# Reading an antibody interface with a RelE/ParE family toxin

The target was an archaeal type II toxin-antitoxin system RelE/ParE family toxin, possibly a single domain of it: MYEIIFSRKAAKFISGLPKKYREKIKNILENLRENPYAYPYKKIKGEVNVYRIRIGRYRLLYEVDKKNGRIIVLKIDKRERVYE

The starting binder was an antibody Fv: VH: EVQLQESGPSLVKPSQTLSLTCSVTGDSITSKYWSWIRKFPGNKLEYMGYIDKSGGTYYHPSLKSRISITRDTSKNQYYLQLNSVTTEDTATYYCARQSLDYWGQGTSVTVSS VL: DIVLTQSPATLSVTPGDSVSLSCRASQSVRLKLHWYQQKSHESPRLLIKYASTRASGIPSRFSGSGSGTDFTLSINSVETEDFGMYFCQQSKSDTETFGGGTKLEIK

Modelled complex:
Amino acid sequence: MYEIIFSRKAAKFISGLPKKYREKIKNILENLRENPYAYPYKKIKGEVNVYRIRIGRYRLLYEVDKKNGRIIVLKIDKRERVYE
Amino acid sequence: EVQLQESGPSLVKPSQTLSLTCSVTGDSITSKYWSWIRKFPGNKLEYMGYIDKSGGTYYHPSLKSRISITRDTSKNQYYLQLNSVTTEDTATYYCARQSLDYWGQGTSVTVSS
Amino acid sequence: DIVLTQSPATLSVTPGDSVSLSCRASQSVRLKLHWYQQKSHESPRLLIKYASTRASGIPSRFSGSGSGTDFTLSINSVETEDFGMYFCQQSKSDTETFGGGTKLEIK
């Protein structure tokens, strides 16, 4: 089971979301801990092990660190690109 | 509680092979990646390589021709072999768990005539 | 190799001072930058993982910031047990590298 690591930007963005979306993101992240590939993801061009998924109106950018057993939540964005 | 302990000779002659053992307790060596790191005089740290969950290895390119990392899963141990050592291989050698969250105590190795 | 450059090489401070240590990477490591403390005759101790996440048991006076190429370790109100060497380390590449270290010493 993977450990979830948040960037400061991602943590701040999540804390400002409506309760309904915060709970939805929490559930998605718990499922990602068991299977980082559980959701329809897109790979980020030019990056290895960096993926993007849609959560309603939001996009979540995360990195899978298989060696260390970590999922790093890099960014969450509504209308802006979530690329590095 | 995860514990790692290095063992091996403290003195090795030039051109010989340095052989070190890391003994692991509190975790299985098949469940994680396991690394070797060394610290030279003057506080310079060098990541040497790792052995993964299935026994595959990665080596630092500068060491690739003379390094070998192996394991014995029945003893819960993994090993470092460094061939053709010179005085420049004098260092403290550490074993560490995958995310470098647990380290051994370190073993000092001097390469000298 | 991804080169990590730490500055300053030495910080001389009095207990109670607050300090910042710098680590710069030669190319982006995103968030895969970690901080270690090593005291005399001890093994390195993980302080901060992934730029800003404190490792288990690390006091809140230690904090990390940055992403990409520029990273900072901050120590608020240095305590006597904090003196020693501090290293940054990147894990973006399998060829992992360490910075040259910053020595934190009593003034």

The site spanned target strands (E3, I5, F6, V50, E63, D65, R70, I72, L74), helical residues (R8, K66, K67, N68) and loops (S7, E47, V48). Binder residues below carry VH or VL, and all others belong to the target. Numbering runs sequentially along each chain.

Every structure and every effect on binding came from computational prediction, not measurement. Each variant was built on the current lead, the best design up to that point.

## The strand face and the R8 edge

VH Q98Y/VL L31I changed a glutamine resting against N68 and a leucine touching S7, I72 and L74. The variant was predicted to bind less readily and was dropped. Both replacements kept those partners and the tyrosine added K67, but VL K32 lost packing against D65 and I72, suggesting a disturbed fit nearby.

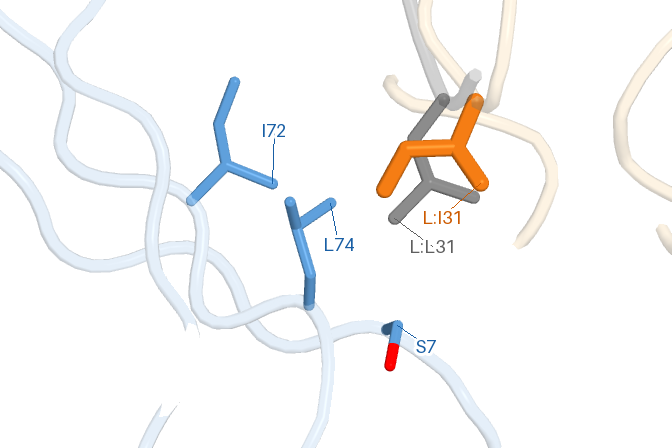
VL L31I beside S7, I72 and L74, with the old side chain gray, the new one orange and target residues blue. Throughout, dashed lines are the polar contacts of just the one model drawn; only those that persist from model to model count as bonds in the text.

VL S52H/VL E96A replaced a serine against R8 and a glutamate salt-bridged to K67. With both applied, predicted binding fell sharply. No reliable pose emerged, so the missing negative charge was only a plausible cause.

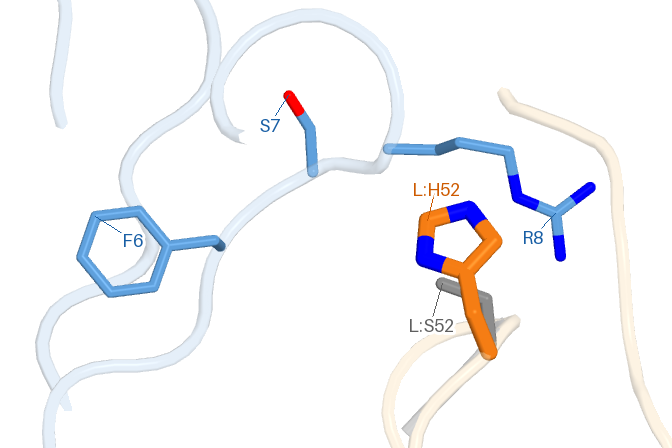
VL S52H near F6, S7 and R8.

VL S52D/VL T53V altered the same serine and a threonine grazing I5 and F6. The pair seemed unfavorable to modelled binding. The aspartate only brushed R8, forming no salt bridge, and the valine skimmed I5. Opposite charges apparently needed better geometry to pair.

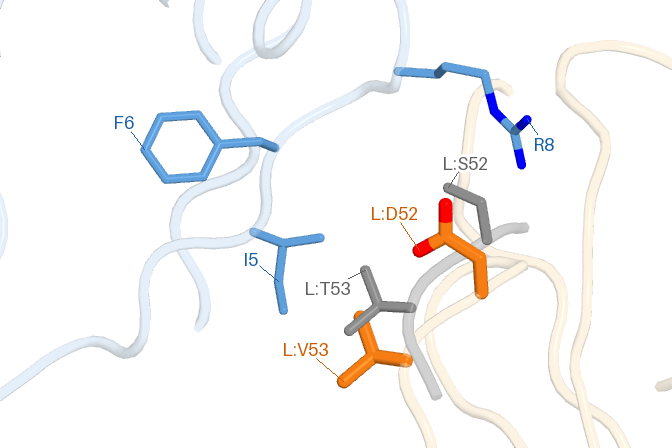
VL S52D/VL T53V near I5, F6 and R8.

## Around N68 and R70

VH S99P replaced a serine that touched N68 and hydrogen-bonded to it through the binder's backbone. The variant was predicted to bind as before and was not kept. Proline, which has no backbone NH, lost that bond but contacted both N68 and R70, while VL K32 left I72. Gains and losses may have cancelled.

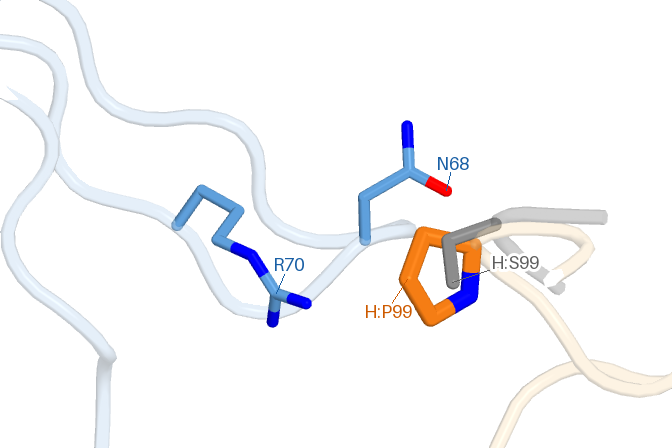
VH S99P with N68 and R70.

VL Y50E/VL S52I changed the serine beside R8 and a tyrosine that lay against I5, R70 and I72 and hydrogen-bonded to D65. Predicted binding stayed flat, and the current lead stood. The glutamate kept the packing and paired with R70, while the isoleucine touched S7 and R8. Repulsion from D65 and lost packing by VL L31 and VL K32 probably offset this.

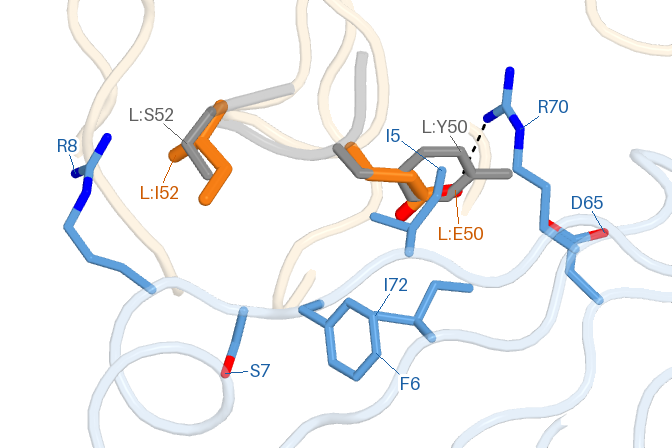
VL Y50E/VL S52I among I5, S7, R8, D65, R70 and I72.

VH S99A/VL Y50F removed the hydroxyls from the serine at N68 and the tyrosine bonded to D65. The combination appeared strongly unfavorable to predicted binding. Without a trustworthy pose, contacts could not explain why.

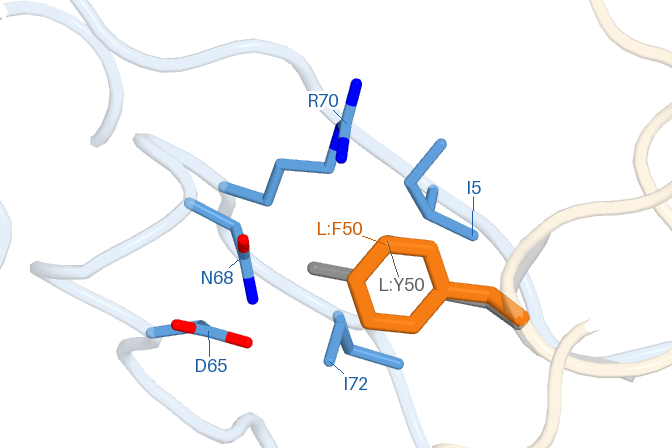
VL Y50F near I5, D65, N68, R70 and I72.

VH Q98H/VH S99P changed adjacent residues that both touched N68. This variant was predicted to bind more readily and became the current lead. The histidine leaned on K67 and hydrogen-bonded to N68, which the proline also touched. Since proline alone had been neutral, histidine likely helped, perhaps by replacing the lost bond.

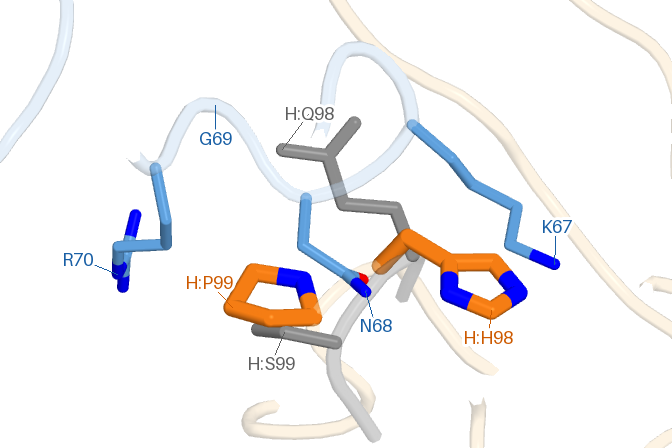
VH Q98H/VH S99P along K67, N68, G69 and R70.

## From R8 across to K67

VH S31R/VL S52Q replaced a serine with no stable target contact and another that now only grazed R8. Predicted binding went up, and both mutations were carried forward. VH R31 found no steady partner, whereas VL Q52 lay against R8 and formed hydrogen bonds involving each residue's backbone. The glutamine was the likelier contributor, though it was not tested alone.

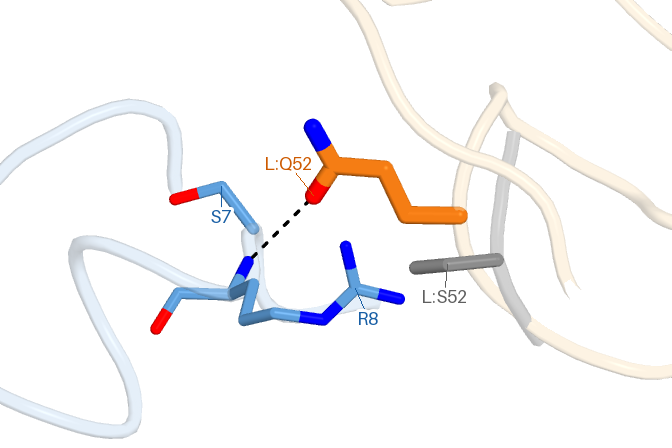
VL S52Q beside S7 and R8.

VH H98Y/VL Y50F exchanged the histidine bonded to N68 and the tyrosine bonded to D65. In the current lead, this seemed unfavorable to computed binding. Both bonds vanished, although the new rings kept their packing, and VL K32 lost I72. Losing the polar contacts may have hurt, but the two effects could not be separated.

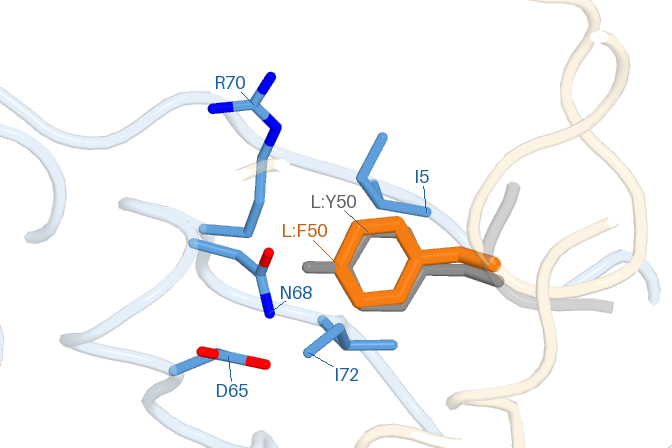
VL Y50F among I5, D65, N68, R70 and I72.

VL L31A shortened the leucine touching S7, I72 and L74. The binder was predicted to engage far less readily. Alanine made no lasting contact, and VL K32 lost its D65 salt bridge and its packing against E63 and D65. The leucine probably both covered a hydrophobic patch and helped position its neighbor.

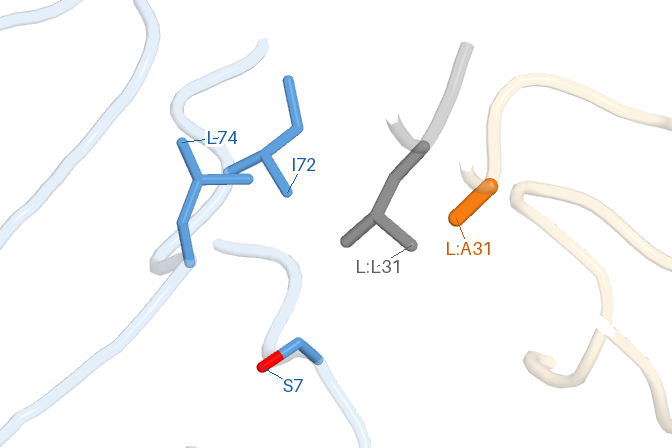
VL L31A facing S7, I72 and L74.

VH P99S returned the proline against N68 to serine. With this reversal, predicted binding went down. The backbone bond to N68 came back, but the salt bridges from VL K32 to D65 and VL E96 to K67 disappeared. Proline, neutral earlier, thus mattered in this background, possibly by stiffening the loop carrying VH H98.

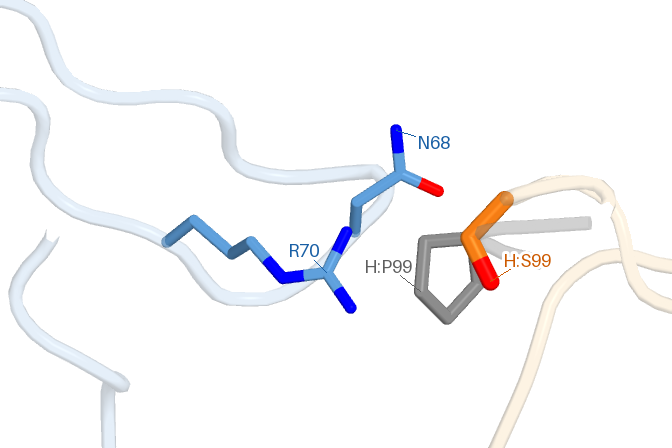
VH P99S with N68 and R70.

## The charged patches and their surroundings

VL R30V/VL L31F changed an arginine that bridged to E47 and E63 and touched target V50, along with the leucine on S7, I72 and L74. The pair looked highly unfavorable to predicted binding. Valine had no steady contact, phenylalanine traded L74 for I5, and VL K32 lost its D65 bridge. Poorer charge pairing likely outweighed the contacts gained elsewhere.

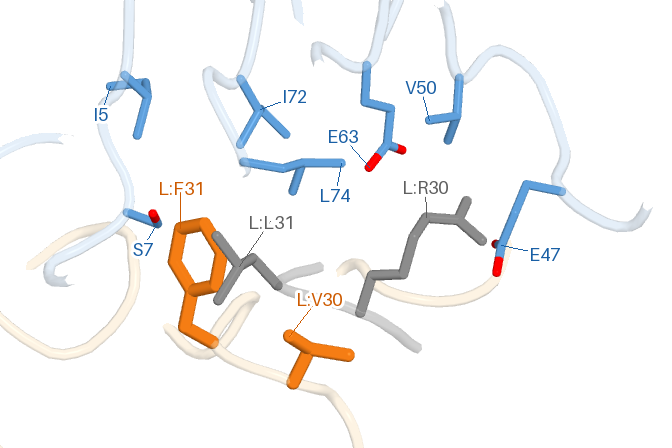
VL R30V/VL L31F with target I5, S7, E47, V50, E63, I72 and L74.

VL Y50H/VL D94N altered the tyrosine over I5, R70 and I72 and an aspartate then salt-bridged to K67. The variant was expected to bind much less readily. Histidine hydrogen-bonded to R70 instead of D65, asparagine scarcely reached K67, and VL L31 and VL K32 both left I72. Neutralizing a partner of K67 was one plausible cost.

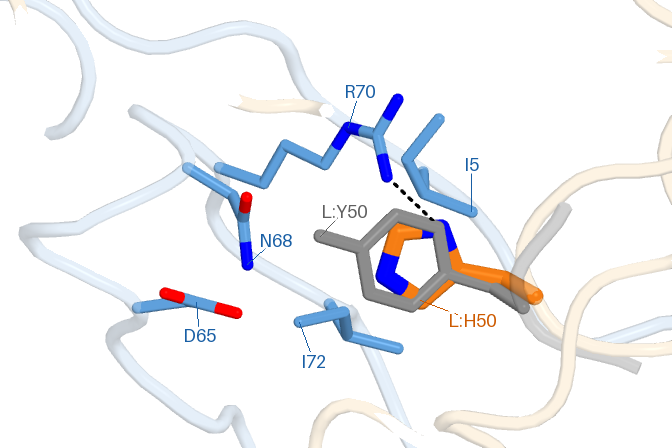
VL Y50H near I5, D65, N68, R70 and I72.

VH Y33F/VL S93F changed a tyrosine against K67 and a serine just brushing it. Modelled binding stayed level, and neither was kept. Each phenylalanine reproduced its predecessor's contact, suggesting that neither hydroxyl mattered much.

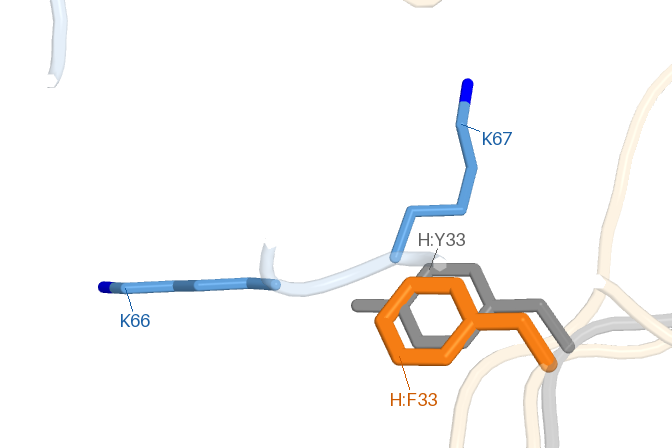
VH Y33F beside K66 and K67.

VH R31N/VL Q52Y replaced the arginine without a steady partner and the glutamine bonded to R8. This appeared very unfavorable to predicted binding. Tyrosine touched S7 and R8 and still bonded to the R8 backbone, but the bond from its own backbone was gone, and VL K32 lost I72. The bulky ring may have shifted the fit.

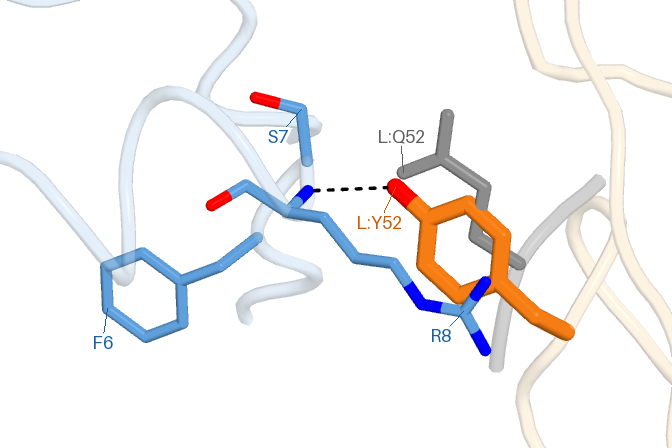
VL Q52Y beside F6, S7 and R8.

## The I5 and I72 surface and the nearby helix

VL Y50V shrank the tyrosine that covered I5, R70 and I72 and bonded to D65. The variant was predicted to bind more readily and became the current lead. Valine kept the packing without the bond, which was therefore dispensable here. VL K49 settled against I5 and R70, no longer bringing its charge close to that of R70, and VH P99 reached R70, though VL L31 left I72. A compact nonpolar side chain probably let its neighbors fit better.

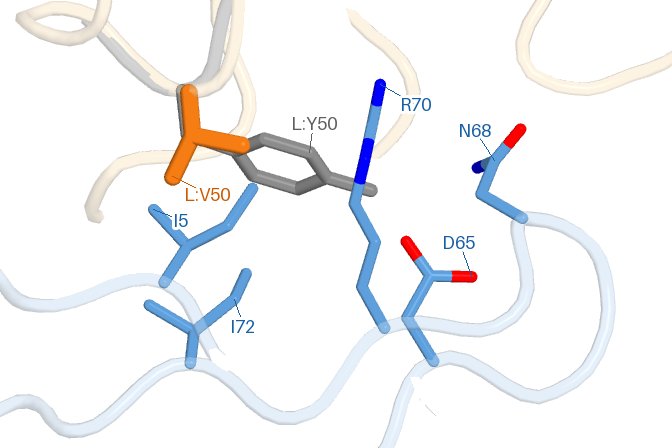
VL Y50V among I5, D65, N68, R70 and I72.

VL K32R/VL V50I changed that valine and the lysine that bridged to E63 and D65 and touched I72. Predicted binding held steady, so the current lead remained. Both replacements kept the same contacts, as their similar chemistry would suggest. New contacts from VL Q52 to F6 and S7 brought no evident benefit.

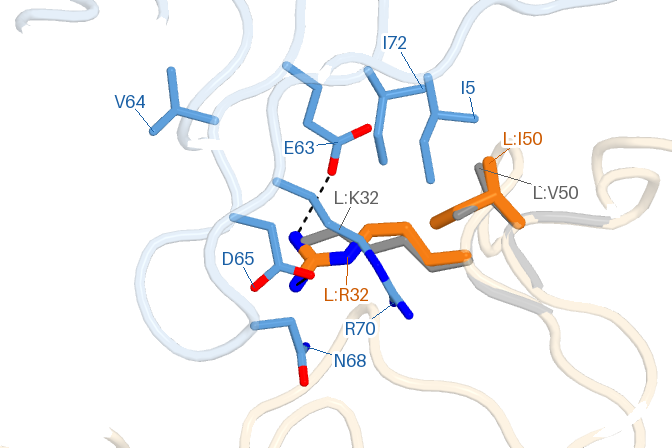
VL K32R/VL V50I with I5, E63, D65, R70 and I72.

VH Y33W/VH P99I replaced the tyrosine on K67 and the proline against N68 and R70. The pair seemed severely unfavorable to computed binding. Tryptophan still met K67, but isoleucine touched only N68, and VH H98 lost its hydrogen bond. This fitted a loop-shaping role for proline, although the larger ring may also have hurt.

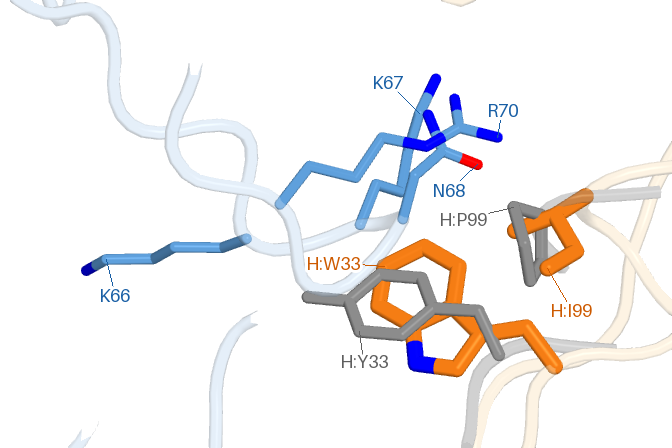
VH Y33W/VH P99I near K66, K67, N68 and R70.

## The whole interface

The best design carried VH S31R/VH Q98H/VH S99P/VL Y50V/VL S52Q. Its interface was confidently modelled, and it was predicted to bind far better than the start.

Its sequence was: VH: EVQLQESGPSLVKPSQTLSLTCSVTGDSITRKYWSWIRKFPGNKLEYMGYIDKSGGTYYHPSLKSRISITRDTSKNQYYLQLNSVTTEDTATYYCARHPLDYWGQGTSVTVSS VL: DIVLTQSPATLSVTPGDSVSLSCRASQSVRLKLHWYQQKSHESPRLLIKVAQTRASGIPSRFSGSGSGTDFTLSINSVETEDFGMYFCQQSKSDTETFGGGTKLEIK

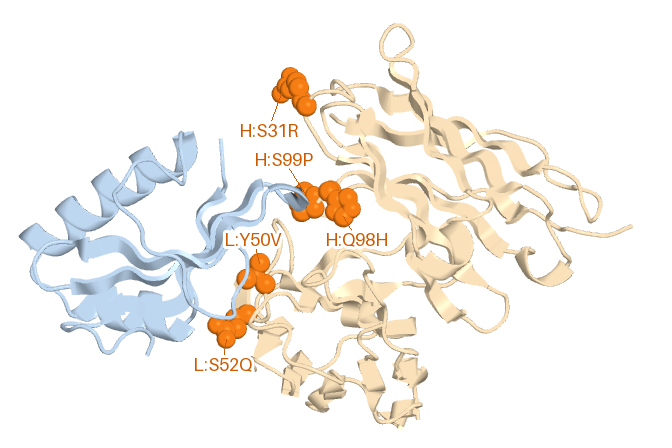
The final complex, with the target pale blue, the binder pale orange and side chains that differ from the start as orange spheres.

The predictions favored a nonpolar center flanked by matched charges. The center wanted leucine at VL 31, against S7 and L74, and a compact aliphatic residue at VL 50, over I5, R70 and I72. Positive side chains at VL 30 and VL 32 met E47, E63 and D65, while VL K49 paired with E3. K67 was served by acids at VL 94 and VL 96 and aromatic rings at VH 33 and VH 50. At the edges, the favored arrangement had VL Q52 hydrogen-bonding to R8, and VH H98, backed by VH P99, bonding to N68.

The predictions argued most directly against trimming VL L31 to alanine or reverting VH P99 beside the histidine. Paired mutations also cautioned, less conclusively, against removing salt-bridging charges or placing tyrosine at VH 98 or an aromatic ring at VL 52.